# Shaping a minibinder for a MerR family regulator

An arginine projects from a helix of the target, a MerR HTH family regulatory protein from Actinomycetes, with hydrophobic side chains on one side and more arginines on the other. What should a 78-residue minibinder offer such a surface?

Target: MSTDEEPVRDEPTHEDDRGVYGISLAAELAGLAVPTLRLYEAHGLLRPDRTPGGTRRYSANDVARLRGIGQLVGDGVNLAGVARVLELERQNSALRRHCEEHHVDRGTGL

Starting binder: SMSLREKLREIFEEAIEEAKEEIPDEEIIEKAIKHFQNILKQYEKLEKNGFSEEEILDSFEETMEDIFQEYKEIYENQ

Backbone model:
Amino acid sequence: MSTDEEPVRDEPTHEDDRGVYGISLAAELAGLAVPTLRLYEAHGLLRPDRTPGGTRRYSANDVARLRGIGQLVGDGVNLAGVARVLELERQNSALRRHCEEHHVDRGTGL
Amino acid sequence: SMSLREKLREIFEEAIEEAKEEIPDEEIIEKAIKHFQNILKQYEKLEKNGFSEEEILDSFEETMEDIFQEYKEIYENQ
């Protein structure tokens, strides 16, 4: 894995990826109990930023992901299935960004 | 022999003692203790389906540490 983490230009704004929330606020914003959030994290469903001191910080994108996990679980998807859905969504997003970056037609001239 | 609830309480009490030693500020410590109590209550209500006792306890310990560091930062930035 590259040590250079320069932002991908087709990503959402940097603010959406920046870890700013502590765990209690992130859980509140996601509509989850704190233990539920931590256990989703322990099962690999999200990976929050860390401060230089090692403290977890959750981003707006993390909160959105947590809400999506909660919806899937509420629909009866087990955690293994949730992990597969999230991985497929990540792959889909990466493919769409790749196609947009290499698309030479900037629309129909509009 | 020790129940999950008793183990959670023990971790909670140790966290309180450590916080009092490292944050000599009554107002900040009072807020920290209330926050720790809220987290403890959430863990005591957790349904254990699909999660081992070890996972729950490790998670709680790490969560308490993260929250402690938040209050320690508040204290150090005064």

Every structure and outcome here is computed, and nothing has been measured. That arginine is R38. Binder helix 2 and the following loop cover target V34, P35 and L39, while helix 3 faces target I23, R38, R56 and R57. Each round makes swaps in the baseline, the best binder so far.

## 1. Y43R, F51L and E73R

What happens with Y43R in helix 2, F51L in the loop and E73R in helix 3?

Prediction: Computed binding goes down sharply. The original residues lie against target P35, nestle among target L39, H43 and L79, and pair with target R57, respectively. The variant cannot be placed reliably, so its contacts offer no explanation.

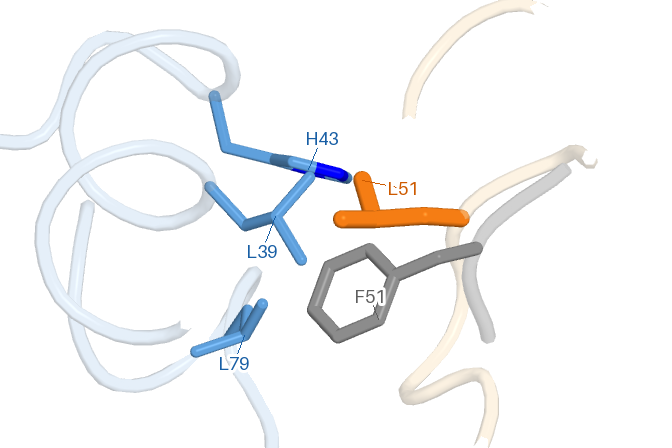
F51L overlaid on the earlier pose, with the old side chain gray, the new one orange and target L39, H43 and L79 blue. These views use one predicted model apiece and draw its polar contacts as dashes; the text goes by what most predictions agree on, which may be fewer bonds.

## 2. E62K

How does E62K, a charge reversal in helix 3, fare?

Prediction: It comes out far behind. The glutamate forms salt bridges with target R38 and R56, whereas lysine only grazes R38. These arginines probably favor an acid and repel another positive charge.

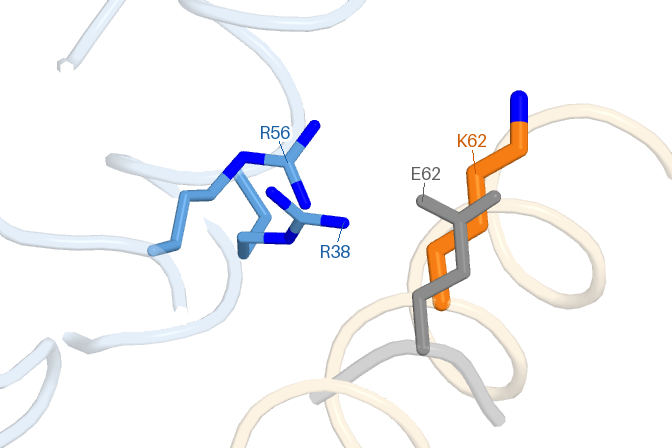
E62K beside target R38 and R56.

## 3. I39T, Q42E and S59E

What if helix 2 takes I39T and Q42E, and helix 3 takes S59E?

Prediction: The modelled interaction gets weaker. Binder E59 gains a salt bridge to target R38, but the pose moves. Binder positions 39 and 42 let go of target V34, and binder H35 loses its hydrogen bond to target S24. Those losses may outweigh the new charge pair.

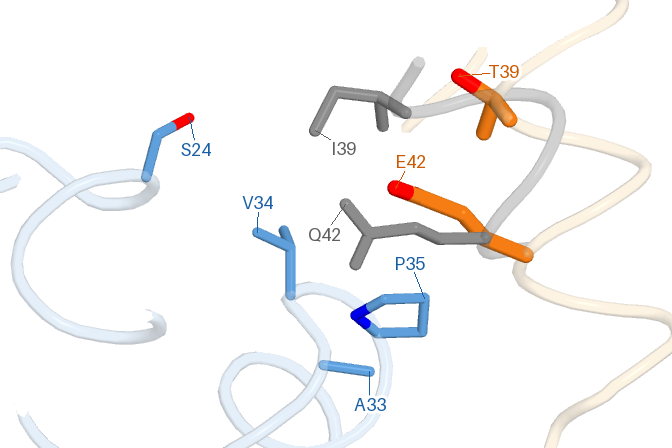
Q42E and I39T near target S24, A33, V34 and P35.

## 4. I39V, Y43W and E70Q

Where do I39V and Y43W in helix 2 lead, together with E70Q in helix 3?

Prediction: The combination is expected to hurt. Tryptophan extends tyrosine's contact with target P35 to R38 and L39. However, the binder shifts, helix 2 loses its hold on target S24 and V34, and neutral Q70 gives up the salt bridge to target R57.

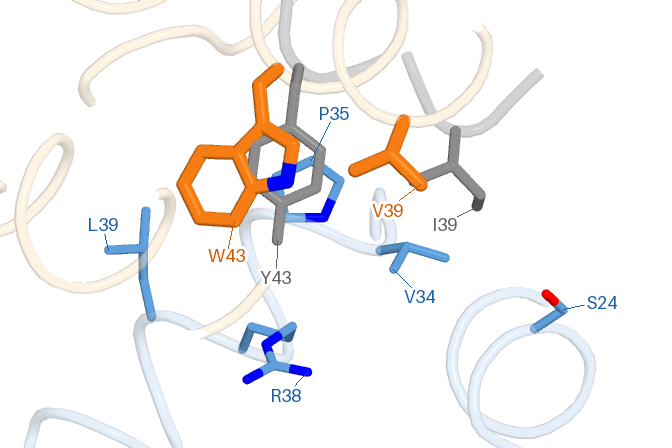
Y43W and I39V with target S24, V34, P35, R38 and L39.

## 5. Q42E, L46V and E62K

Suppose the loop swap L46V joins Q42E and E62K: what follows?

Prediction: The set is predicted to diminish binding greatly. Binder E42 and V46 still meet target P35, but lose target V34 and L39, respectively. Lysine again removes the bridges to target R38 and R56, which could suffice to explain the drop.

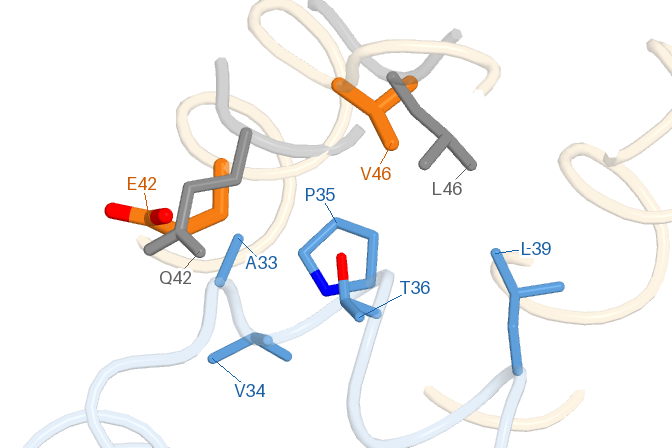
Q42E and L46V near target V34, P35 and L39.

## 6. H35Q, I39V and E62V

What do H35Q and I39V in helix 2 do alongside E62V?

Prediction: The modelled interaction gets much weaker. Glutamine preserves histidine's hydrogen bond to target S24, while binder V39 only brushes target V34. Uncharged V62 cannot pair with target R38 and R56, suggesting that losing the acid matters even without a reversal.

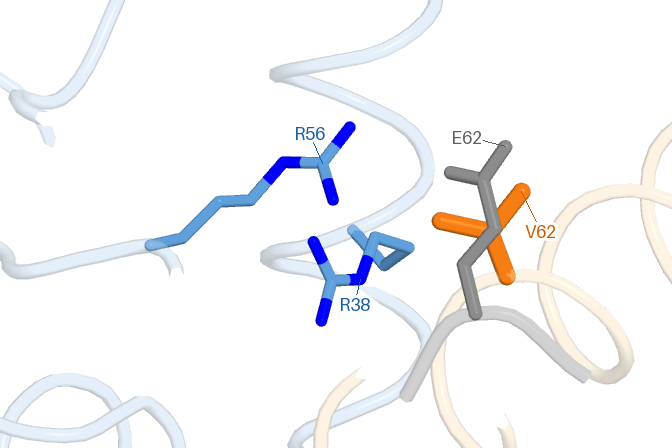
E62V facing target R38 and R56.

## 7. E55W

What comes of E55W, trading an acid for a large aromatic in helix 3?

Prediction: Computed binding goes up, and this becomes the baseline. Glutamate hardly reaches target L39 and H43, but tryptophan rests on target R38 and L39. Its broad ring plausibly suits both leucine and arginine's long side chain. The backbone of binder S59 also gains a hydrogen bond to R38, although the binder's loop sheds some packing.

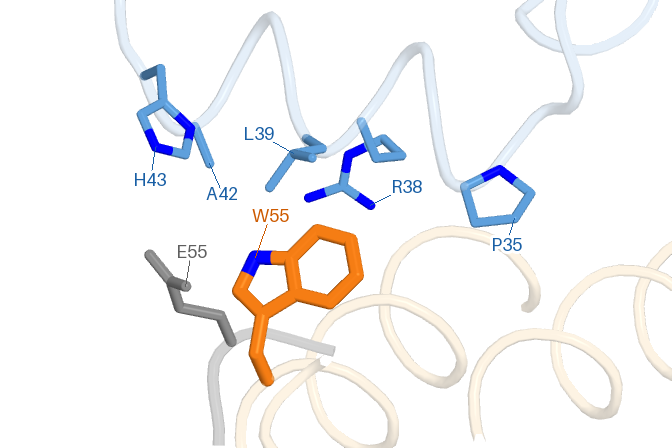
E55W among target P35, R38, L39, A42 and H43.

## 8. Q42I, I67S and E73L

With W55 carried forward, how do Q42I in helix 2 and I67S and E73L in helix 3 perform?

Prediction: They fall far behind, with no trustworthy pose. In the baseline, Q42 hydrogen-bonds to the backbone of target V34, I67 covers target I23, and E73 pairs with target R57. Each swap removes the chemistry for one of these roles, so any could contribute.

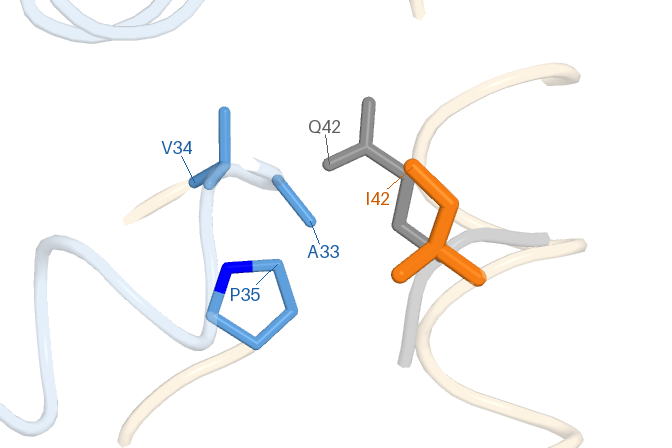
Q42I beside target A33, V34 and P35.

## 9. Y43W, W55V and D66Q

How about Y43W with the helix 3 swaps W55V and D66Q?

Prediction: Computed binding drops steeply. Binder W43 spreads beyond target P35 to V34 and R38, but the small V55 loses the packing on target R38 and L39. Binder Q66 exchanges a salt bridge with target R56 for a hydrogen bond to its backbone. The new contacts apparently cannot replace the old.

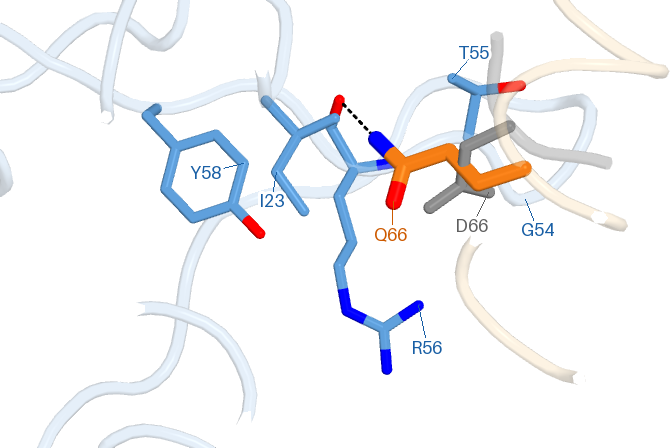
D66Q with target I23, G54, T55, R56 and Y58.

## 10. Y43T, E62N and E70R

What is the effect of Y43T, E62N and E70R, spread across both interface helices?

Prediction: They are expected to hurt badly. The swaps remove the ring on target P35 and the acids paired with target R38, R56 and R57. No dependable pose emerges, so poorer charge matching is only a plausible cause.

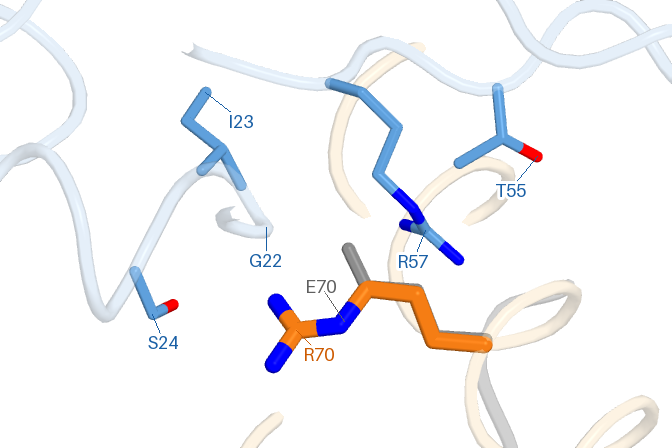
E70R superimposed on the earlier pose, near target G22, I23, S24, T55 and R57.

## 11. I39V

What does I39V do alone in helix 2?

Prediction: Computed binding is essentially unchanged, and the baseline keeps isoleucine. Valine is one carbon smaller yet still sits against target V34, so this swap alone is unlikely to explain rounds 4 and 6.

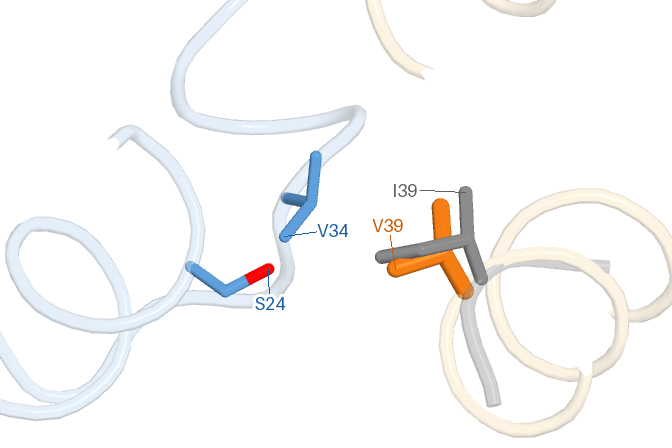
I39V near target S24 and V34.

## 12. T63I

How does the target respond to T63I in helix 3?

Prediction: The design comes out behind. Threonine touches target I23 and hydrogen-bonds to target R38. Isoleucine contacts target I23, V34 and R38, but that bond disappears, as does the one from binder S59's backbone. Its added bulk may fit too poorly to repay the loss.

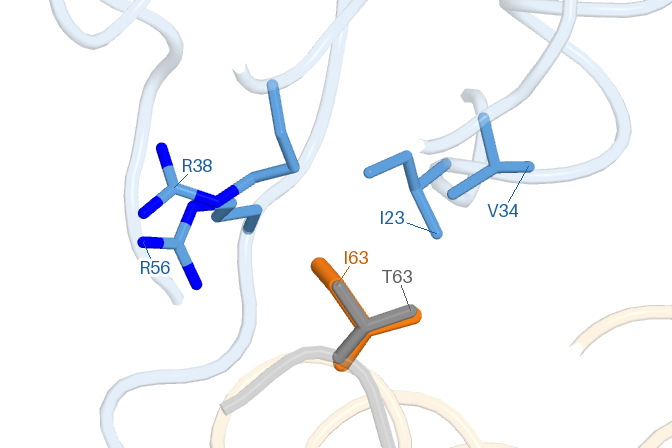
T63I among target I23, V34, R38 and R56.

## 13. S59F

What if S59F places a ring one helical turn from binder W55?

Prediction: The modelled interaction weakens greatly. Phenylalanine reaches target A42, but serine's backbone bond to target R38 is gone. Binder W55 also comes off target R38 and L39, and binder T63 off target I23, suggesting that the ring crowds its neighbours.

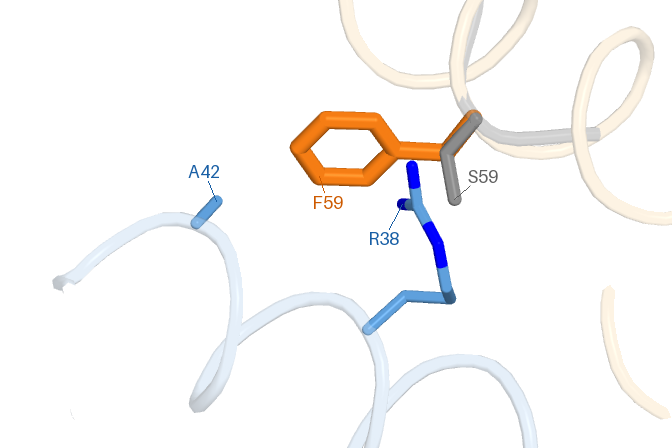
S59F beside target R38 and A42.

## 14. F51M, T63V and E73D

What follows from F51M in the loop, with T63V and E73D in helix 3?

Prediction: Together they are predicted to boost binding, and all enter the baseline. Methionine retains phenylalanine's contact with target L39, while the shorter aspartate loses the bridge to target R57. Valine gives up threonine's hydrogen bond and lies against target I23, V34 and R38, as isoleucine does. Its smaller size may fit better, but no swap is tested alone, so the credit stays unassigned.

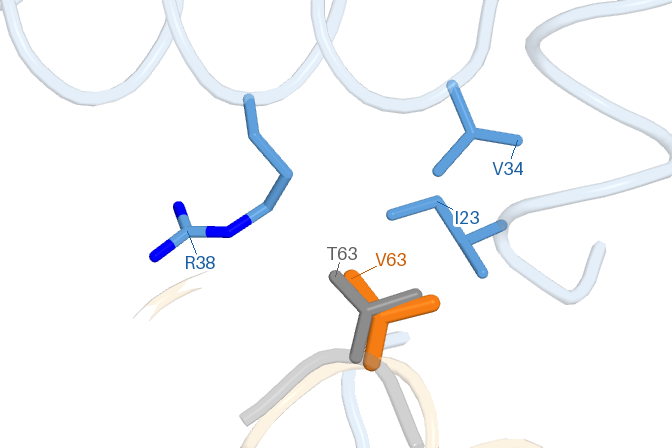
T63V against target I23, V34 and R38.

## 15. Y43D

What does an acid do in helix 2, through Y43D?

Prediction: Computed binding falls a long way. Tyrosine leans on target P35, whereas aspartate finds no lasting partner. The binder repositions, losing its hydrogen bonds to target S24 and V34 despite new contacts from binder N38. Aromatic rings sit well on proline, and this one probably steadies the helix.

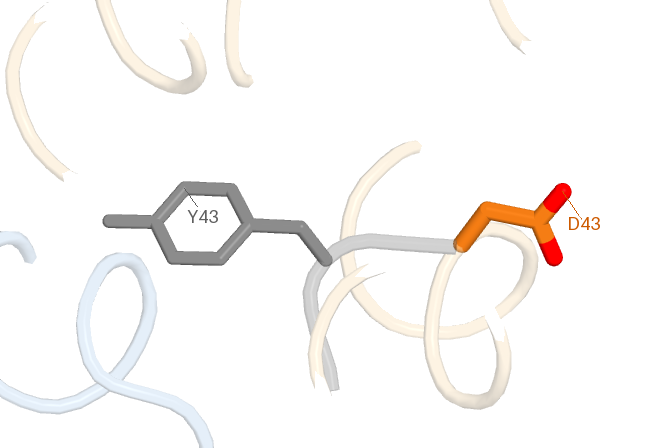
Y43D with the old binder overlaid on the new pose and no target residue near enough to draw.

## 16. E70K

How does E70K, reversing a charge farther along helix 3, turn out?

Prediction: It is expected to hurt severely. In this baseline the glutamate merely skims target G22 and I23, and lysine makes no stable contact, so contacts do not explain the drop. Longer-range repulsion from target R57 is one possibility.

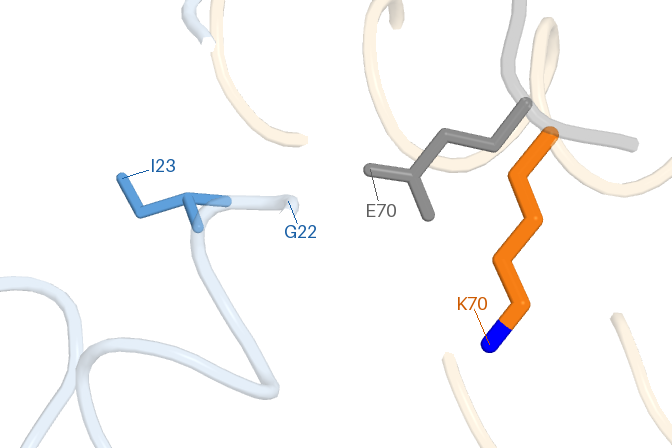
E70K near target G22 and I23.

## What this target wants

The best design overall comes from round 14. It carries F51M, E55W, T63V and E73D, comes out ahead of the start in the prediction, and has a confidently modelled interface.

Final binder: SMSLREKLREIFEEAIEEAKEEIPDEEIIEKAIKHFQNILKQYEKLEKNGMSEEWILDSFEEVMEDIFQEYKDIYENQ

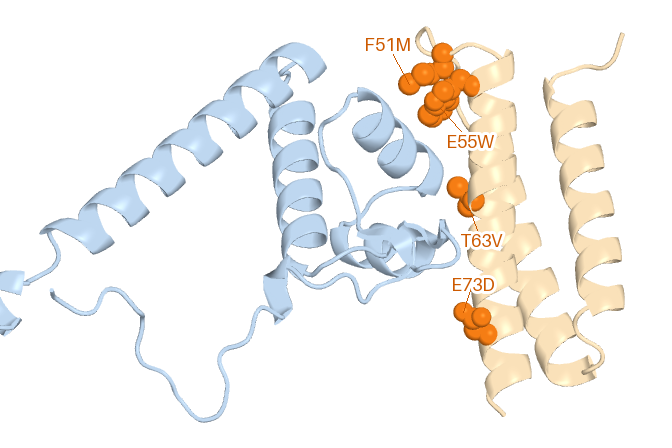
The final complex, with the target pale blue, the binder pale orange and the side chains changed from the start as orange spheres.

The predictions favor surrounding target R38 with both packing and negative charge. On binder helix 3, that means tryptophan at 55 over target R38, L39 and A42, an acid at 62 for target R38 and R56, and probably another at 66 for R56. Compact residues suit binder positions 59 and 63, with valine at 63 supported only in combination.

On binder helix 2, they favor an aromatic at 43 against target P35 and either isoleucine or valine at 39 against target V34. The best design also keeps hydrogen bonds from binder H35 to target S24 and from binder Q42 to the V34 backbone, while its hydrophobic loop residues L46 and M51 cover target P35 and L39.

The predictions argue against positive charge at binder positions 62 and 70, a bulky ring at 59, isoleucine at 63 and aspartate at 43.